Interviewer: The target is a DUF1934 domain-containing protein from Floricoccus, possibly just one domain of it: MKIKIKNIVLADGEEEVIEQIHDGQVVEKNGWIYLTYVDEEGFKNVIKLNDESLMLTRFAEQNTKMNFILGQAEATIMTPVGVQFLTTDTSRFEKNGNHVKIDYSLNQNNFKFADYKLEIGFDL

The starting binder is a nanobody, numbered sequentially: QVQLQESGGGLVQAGGSLRLSCAASGSIIRLSDPTWYRQAPGKQREWVATMLFNGVAAYASSVEGRFTLSRDNAKNTVYLQMNSLKPEDTAVYYCNLGGILRDYWGQGTQVTVSS

This is the structural model for those sequences.
């Protein structure tokens, strides 16, 4: 099954597009959809989602966990010196079938780092 | 597509200085935790320094006080200023930009410190 991820990063008047296509697994259970794949660096990724929320966990040398729901949610990044706590501020969460669009900003202590437009598509 | 370019390595005498650069295409530097690692022959890769999202730099105890991490957002470049170099600092130095969805790695730059 194909999992397609497009992330548009908007910072300092510039736009950067990151596109990824992964072979992975899609499982639906108890109203949740689970997407699992191994990325280009060989790290496992798990995406858990429903119509209103999405959680992305990347199991790398420094683990990342991102939560998305309309409004504020937590994000964490493991570092060699401990856990770094950040906030997602999601202004758009739309799921249409197997296509999810999330507009968010990444923040810490009321400082915004960037705006993002995340799209995730998957086949069942 | 983001590319990382490391530079600034070379041969230097003990007590000398080098400045390593990690330049990225695009704006990715300020959207990550820029991290330097090093690996000497036959050893495991060792963490050296990280710049956190809040701009605070953290260092391994073996280099603290001698190495300084800095960032130039206009040039999308992270620098590692290495002072008071010792022969045990000899290694290939790797830049990593740990992103939320993926990591970016350079190919490494050799630093050799002669006694």
């Amino acid at each position: 099954m194909k999992i397609k991820i497009k992330n548009i990063v908007l910072a300092d008047g510039e736009e950067e597009v990151i596109e990824q296509i992964h072979d992975g697994q899609v499982v639906e259970k108890n109203g949740w959809i689970y997407l699992t794949y191994v990325d280009e660096e060989g790290f496992k990724n798990v995406i858990k989602l429903n119509d209103e929320s999405l959680m992305l966990t990347r199991f790398a040398e420094q683990n990342t966990k991102m939560n998305f729901i309309l409004g504020q949610a937590e994000a964490t990044i493991m570092t060699p010196v401990g856990v770094q706590f950040l906030t997602t501020d999601t202004s758009r969460f739309e799921k249409n079938g197997n296509h999810v669009k999330i507009d968010y900003s990444l923040n810490q202590n009321n400082f915004k780092f960037a705006d993002y437009k995340l799209e995730i598509g998957f086949d069942l | 597509q983001v590319q990382l370019q490391e530079s600034g390595g070379g041969l230097v005498q003990a007590g000398g200085s080098l400045r390593l650069s990690c330049a990225a295409s695009g704006s990715i530097i300020r959207l990550s935790d820029p991290t330097w690692y090093r690996q000497a022959p036959g050893k495991q890769r060792e963490w050296v320094a990280t710049m956190l999202f809040n701009g605070v730099a953290a260092y391994a105890s073996s280099v603290e006080g001698r190495f300084t991490l800095s960032r130039d957002n206009a040039k999308n470049t992270v620098y590692l200023q290495m002072n008071s170099l010792k022969p045990e600092d000899t290694a290939v130095y790797y830049c990593n930009l740990g992103g939320i969805l993926r990591d970016y790695w350079g190919q490494g730059t050799q630093v050799t410190v002669s006694s």

What is the site like?

Designer: It is mostly strands, with hydrophobic target residues such as Met66, Ile77 and Phe113, charged ones such as Glu16 and Arg58, and a loop carrying Pro80 and Val81. All structures and binding outcomes here are computed, not measured. Each trial is compared with the reference, the best design so far.

Interviewer: What does p.Phe53Ile/p.Leu101Thr do to the binder?

Designer: In CDR2, Phe53 lies against target Ile77, Gln84, Leu86, Leu106 and Phe113. In CDR3, Leu101 touches target Asn7 and hydrogen-bonds through its backbone to Arg58. The pair is predicted to improve binding and becomes the reference. Ile53 retains Phe113 and a backbone bond to Gln84, while Thr101 only grazes target Gln20 and Arg58. Binder Ile100 now reaches target Ile77, so the smaller residues may let the loops settle differently.

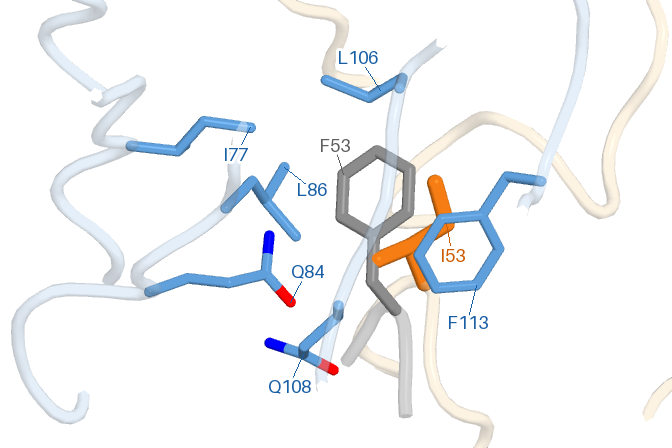
Mutation p.Phe53Ile near target Ile77, Gln84 and Phe113, with the old side chain gray, the new one orange and target residues blue. Throughout, dashed lines are the polar contacts of just the one model drawn; the text follows the consensus of the predictions, so the two can differ.

Interviewer: And p.Leu31Glu?

Designer: Leu31, in CDR1, rests on target Phe113 and Ala114. The variant underperforms badly in silico, with no reliable placement on the target. Burying a carboxylate against that nonpolar patch is probably costly.

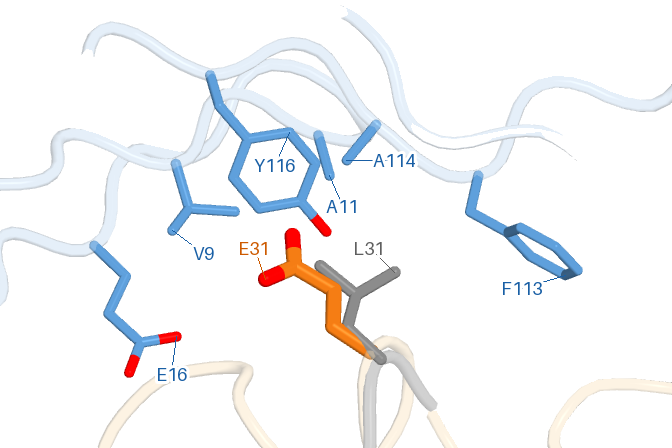
Mutation p.Leu31Glu, overlaid on the reference pose, near target Phe113 and Ala114.

Interviewer: How about p.Arg30Ser/p.Ile53Met/p.Ile100Leu/p.Asp103Glu?

Designer: Arg30, in CDR1, forms a salt bridge with target Asp12 and a hydrogen bond to the Phe113 backbone. Ile53 touches target Gln84 and Phe113, Ile100 covers Thr64, Met66, Ile77 and Leu106, and CDR3's Asp103 pairs with target Arg58. This set comes out far behind in the prediction. No convincing complex forms, and no single mutation can be blamed.

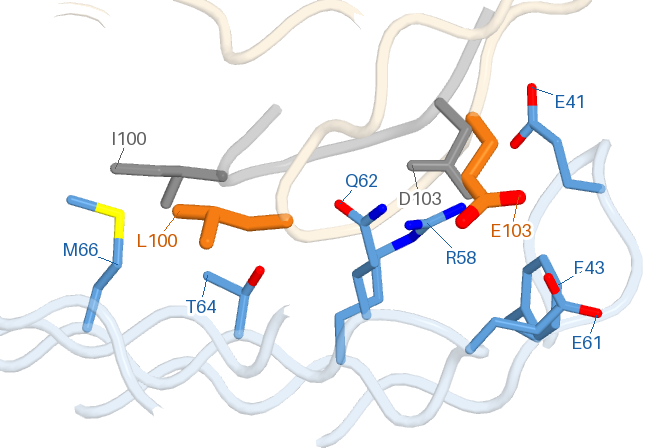
Mutations p.Ile100Leu/p.Asp103Glu, overlaid on the reference pose, near target Arg58, Thr64 and Met66.

Interviewer: What happens with p.Ile28Gln/p.Ile53Val?

Designer: Ile28, in CDR1, meets target Glu16 through packing and a backbone hydrogen bond, and Ile53 leans on target Phe113. The pair is predicted to impair binding severely, leaving the pose uncertain. Glutamine is more polar and valine shorter, so either could weaken the packing.

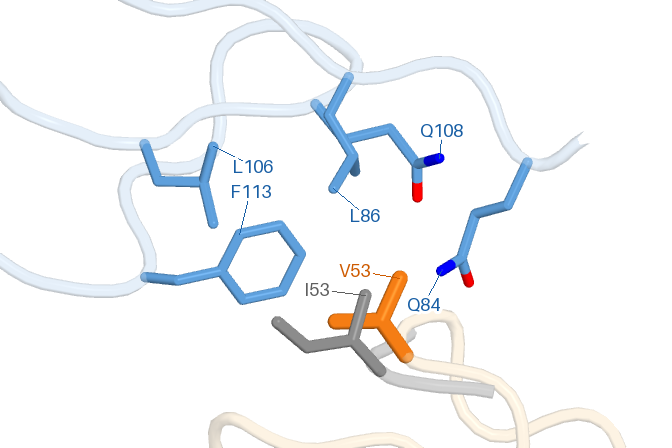
Mutation p.Ile53Val, overlaid on the reference pose, near target Gln84 and Phe113.

Interviewer: And p.Ile53Thr/p.Asp103Asn?

Designer: These replace the residues facing target Phe113 and Arg58, respectively. The design falls far behind in the prediction and finds no dependable pose. Threonine brings a hydroxyl to a hydrophobic contact and asparagine removes the salt bridge's negative charge; either might matter.

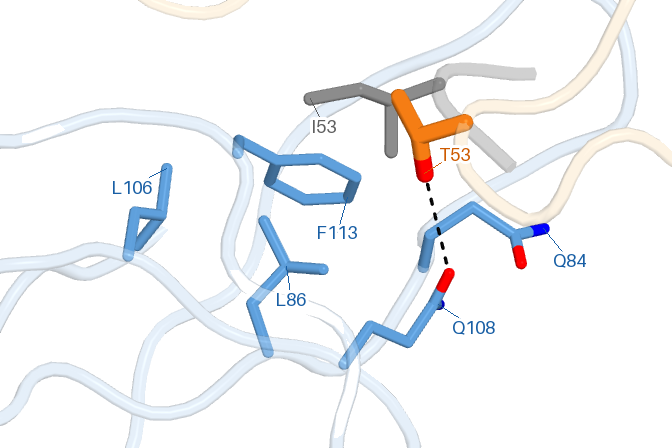
Mutation p.Ile53Thr near target Gln84, Leu86 and Phe113.

Interviewer: What about p.Arg102Thr?

Designer: Arg102, in CDR3, lies along target Gln20. The mutation underperforms in silico. Thr102 merely brushes target Gln20 and Arg58, and binder Ile28 loses its packing against target Glu16. Threonine may offer too little surface to replace arginine's long stem.

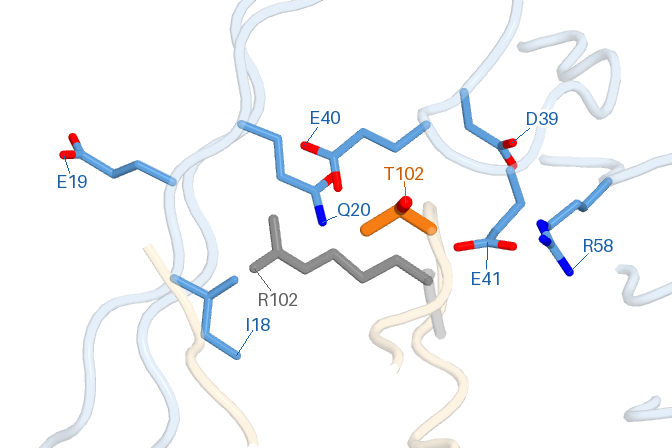
Mutation p.Arg102Thr near target Gln20 and Arg58.

Interviewer: How does p.Ser27Asp/p.Arg102Trp fare?

Designer: Ser27, in CDR1, hydrogen-bonds to target Glu16, while Arg102 contacts target Gln20. A large impairment of binding is predicted, with no credible docking. Aspartate could be repelled by Glu16, or tryptophan could be too bulky.

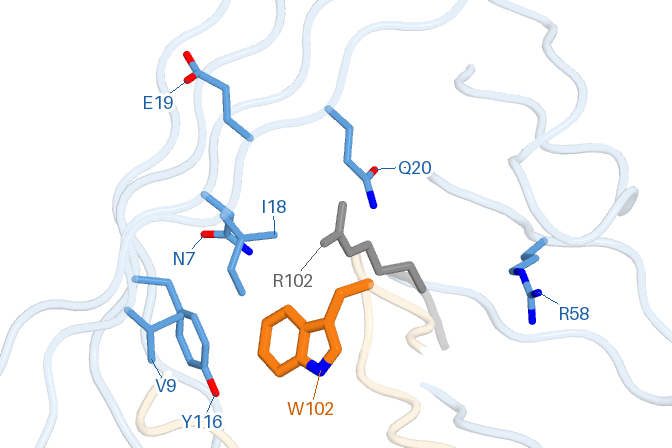
Mutation p.Arg102Trp near target Ile18, Gln20 and Arg58.

Interviewer: And p.Arg30Gly/p.Ile100Pro?

Designer: Arg30 engages target Asp12 and Phe113, and Ile100 sits on the patch around target Met66. This variant greatly underperforms in silico and has no trustworthy pose. Glycine loosens a backbone and proline constrains it, so either loop may lose its shape.

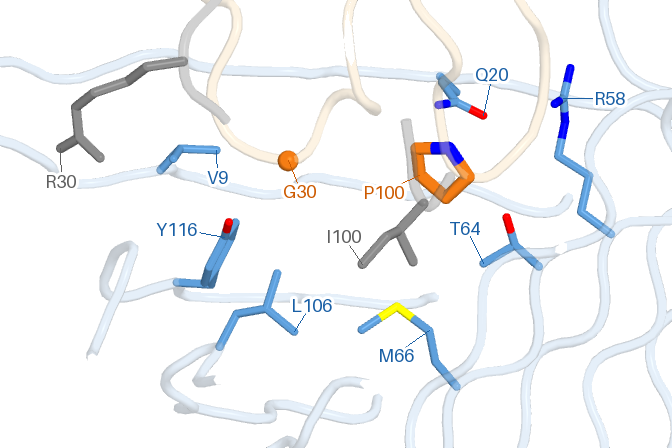
Mutations p.Arg30Gly/p.Ile100Pro, overlaid on the reference pose, with target Thr64, Met66 and Leu106.

Interviewer: What of p.Thr35Tyr/p.Arg102Gln?

Designer: Thr35, in CDR1, has no consistent partner, and Arg102 rests against target Gln20. The prediction puts the pair far behind. Tyr35 reaches target Gln62 and Pro80, and Gln102 hydrogen-bonds to Gln20. However, the bonds from binder Ile53 to target Gln84 and binder Arg30 to target Phe113 disappear. The new contacts may come at the price of shifting the nanobody.

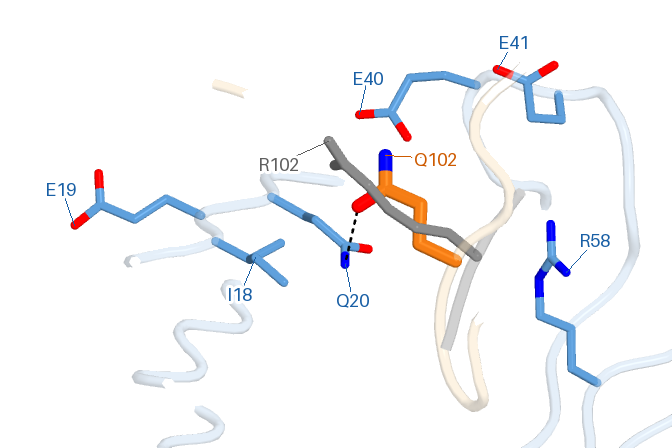
Mutation p.Arg102Gln near target Gln20, Glu41 and Arg58.

Interviewer: And p.Asp103Tyr?

Designer: Asp103 makes the salt bridge to target Arg58. Tyrosine is predicted to impair binding greatly, and no clear pose emerges. A large neutral ring probably suits this charged spot poorly.

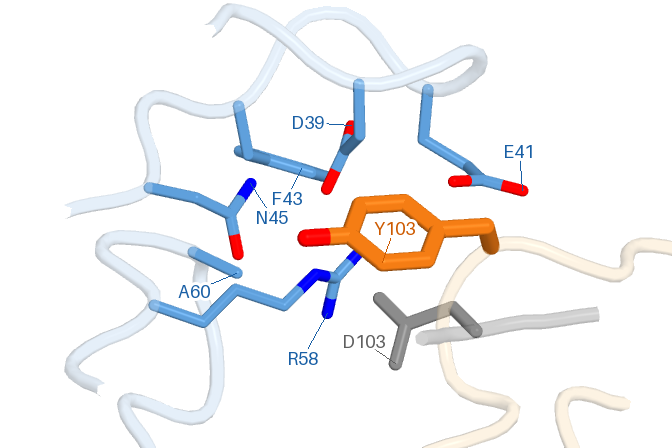
Mutation p.Asp103Tyr, overlaid on the reference pose, near target Glu41, Phe43 and Arg58.

Interviewer: What comes of p.Arg30His/p.Asp33Asn/p.Ala58Val/p.Ile100Leu?

Designer: Arg30 pairs with target Asp12, and CDR1's Asp33 hydrogen-bonds to target Gln84. CDR2's Ala58 touches target Val81, and Ile100 covers the target's Met66 patch. The combination underperforms by a wide margin in silico. His30 hardly reaches Asp12, though Asn33 bonds to target Gln62 and Gln84, Val58 keeps Val81, and Leu100 adds target Leu86. Binder Ile53 again loses its backbone bond to Gln84, which may matter more than the additions.

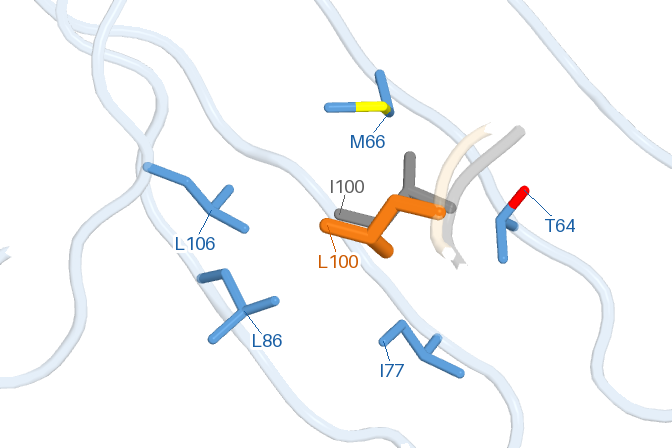
Mutation p.Ile100Leu near target Thr64, Met66, Ile77 and Leu86.

Interviewer: How about p.Ala58Tyr?

Designer: Ala58 offers target Val81 just a methyl group. Tyrosine comes out ahead in the prediction and joins the reference. Tyr58 stays on Val81, and binder Leu52 now contacts it too, so fuller burial of that valine is the likely gain. It apparently outweighs losing the links from binder Arg30 to target Phe113 and binder Asp103 to target Arg58.

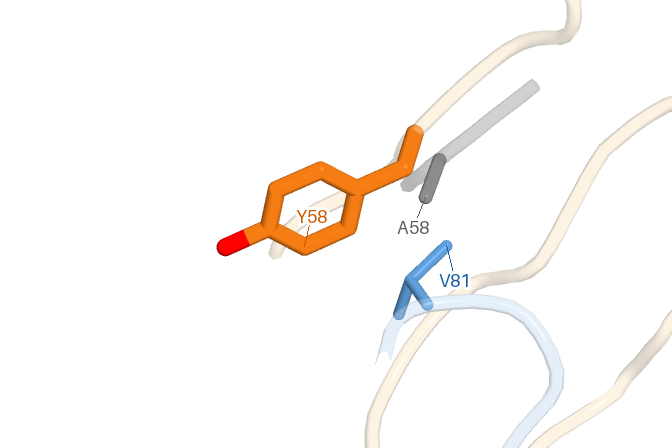
Mutation p.Ala58Tyr beside target Val81.

Interviewer: And p.Gly99Phe?

Designer: Gly99, in CDR3, scarcely meets target Ile77. The variant outperforms the reference in silico and replaces it. Phe99 settles on target Val9 and Ile18, plausibly covering hydrophobic surface that glycine leaves bare. Binder Ser27 also switches its hydrogen bond from target Glu16 to Glu14.

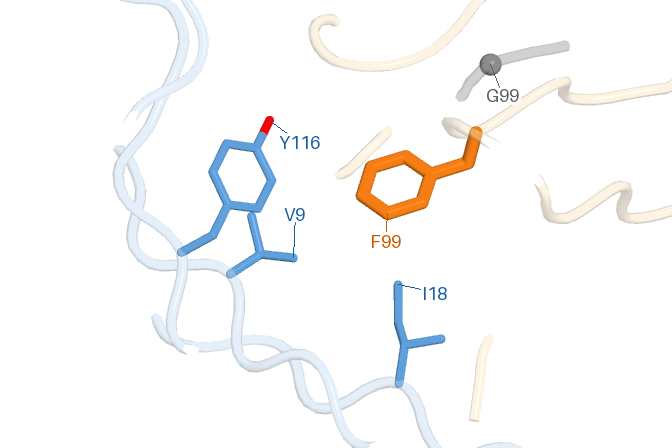
Mutation p.Gly99Phe near target Val9, Ile18 and Tyr116.

Interviewer: What does p.Ser27Ala/p.Ile28Ala/p.Leu52Val/p.Ile100Val do?

Designer: Ser27 bonds to target Glu14, and Ile28 leans on target Glu16. CDR2's Leu52 spans target Thr79, Val81 and Gln84, and Ile100 touches target Met66. Together the mutations are predicted to impair binding heavily. Ala27 loses the Glu14 bond, Ala28 makes a backbone bond to Glu16, Val52 retains only Gln84, and Val100 contacts Met66 and Ile77. Binder Asp33 and Ile53 both stop hydrogen-bonding to Gln84. Shrinking these side chains together probably loosens the fit.

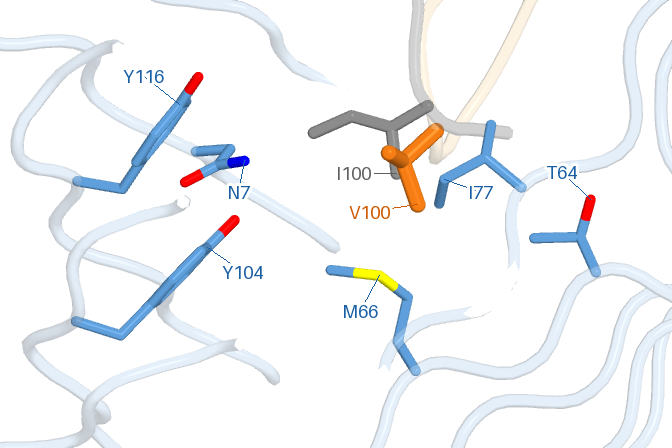
Mutation p.Ile100Val near target Met66 and Ile77.

Interviewer: And p.Ile29Val/p.Ile100Leu/p.Arg102Ile/p.Asp103Glu?

Designer: Ile29, in CDR1, has no lasting target contact, Ile100 rests on target Met66, and Arg102 skims target Gln20 and nearby residues. Asp103 is paired with target Arg58 again, but close to the like-charged Glu41. This set comes out ahead in the prediction and is carried forward. Val29 remains unengaged, Leu100 keeps Met66, and Ile102 packs against Gln20. Glu103 preserves the salt bridge and also lies along Arg58, though still near Glu41. Closer CDR3 packing may explain the gain, but no mutation is isolated.

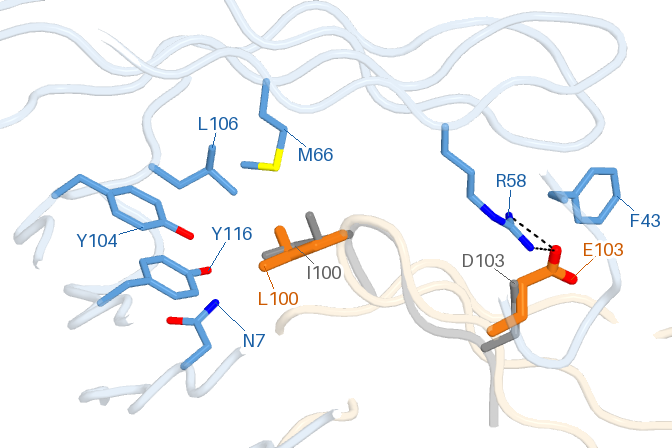
Mutations p.Ile100Leu/p.Asp103Glu near target Phe43, Arg58 and Met66.

Interviewer: What about p.Arg30Ser/p.Gly98Leu?

Designer: Arg30 holds target Asp12 and, once more, the Phe113 backbone, while CDR3's Gly98 has no stable partner. The pair is predicted to improve binding and becomes the reference. Ser30 gives up those contacts, but Leu98 lands on target Ile77, and binder Phe99 reaches target Tyr116. The added hydrophobic burial may more than repay the lost salt bridge.

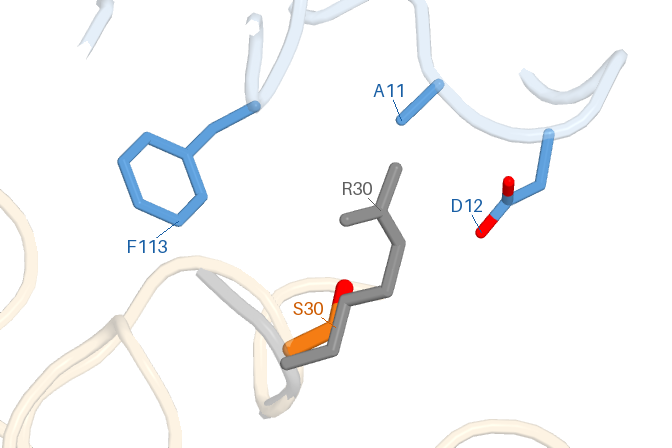
Mutation p.Arg30Ser near target Ala11, Asp12 and Phe113.

Interviewer: Which design is best overall?

Designer: That one, which comes out far ahead of the start in the prediction, with a confidently modelled interface. It carries p.Ile29Val/p.Arg30Ser/p.Phe53Ile/p.Ala58Tyr/p.Gly98Leu/p.Gly99Phe/p.Ile100Leu/p.Leu101Thr/p.Arg102Ile/p.Asp103Glu.

Its sequence is: QVQLQESGGGLVQAGGSLRLSCAASGSIVSLSDPTWYRQAPGKQREWVATMLINGVAYYASSVEGRFTLSRDNAKNTVYLQMNSLKPEDTAVYYCNLLFLTIEYWGQGTQVTVSS

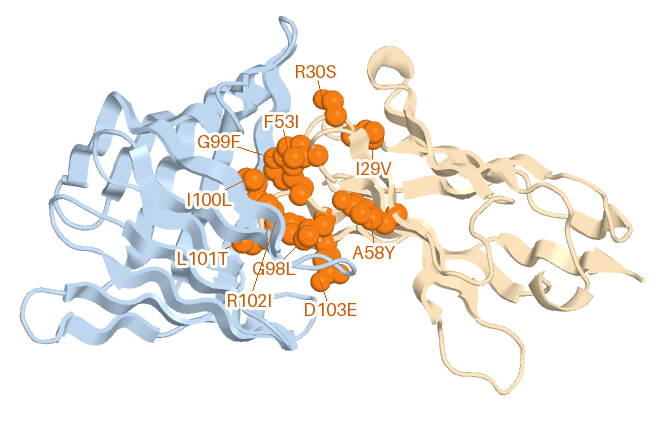
The final complex, with the target pale blue, the binder pale orange and side chains that differ from the start as orange spheres.

Interviewer: So what does this target want from a binder?

Designer: The predictions favor broad hydrophobic coverage. In CDR3, that means Leu98 on target Ile77, an aromatic Phe99 on target Val9 and Tyr116, Leu100 on target Met66, and Ile102 against target Gln20. Binder Trp47, Leu52 and Tyr58 surround target Val81, while binder Leu31 and Ile53 cover target Phe113. The tyrosine at 58 and phenylalanine at 99 have the clearest support, since each helps on its own.

The favored polar contacts are hydrogen bonds from binder Asp33 and the Ile53 backbone to target Gln84, binder Ser27 bonding to target Glu14 and Glu16, and an acidic residue at binder position 103 facing target Arg58. The salt bridge to target Asp12 appears dispensable.

The predictions argue against glutamate at binder position 31, threonine at 102 and tyrosine at 103. Less certainly, because the mutations come in groups, they also disfavor proline at 100, shrinking several packing residues at once, and changes that break the backbone bond to target Gln84.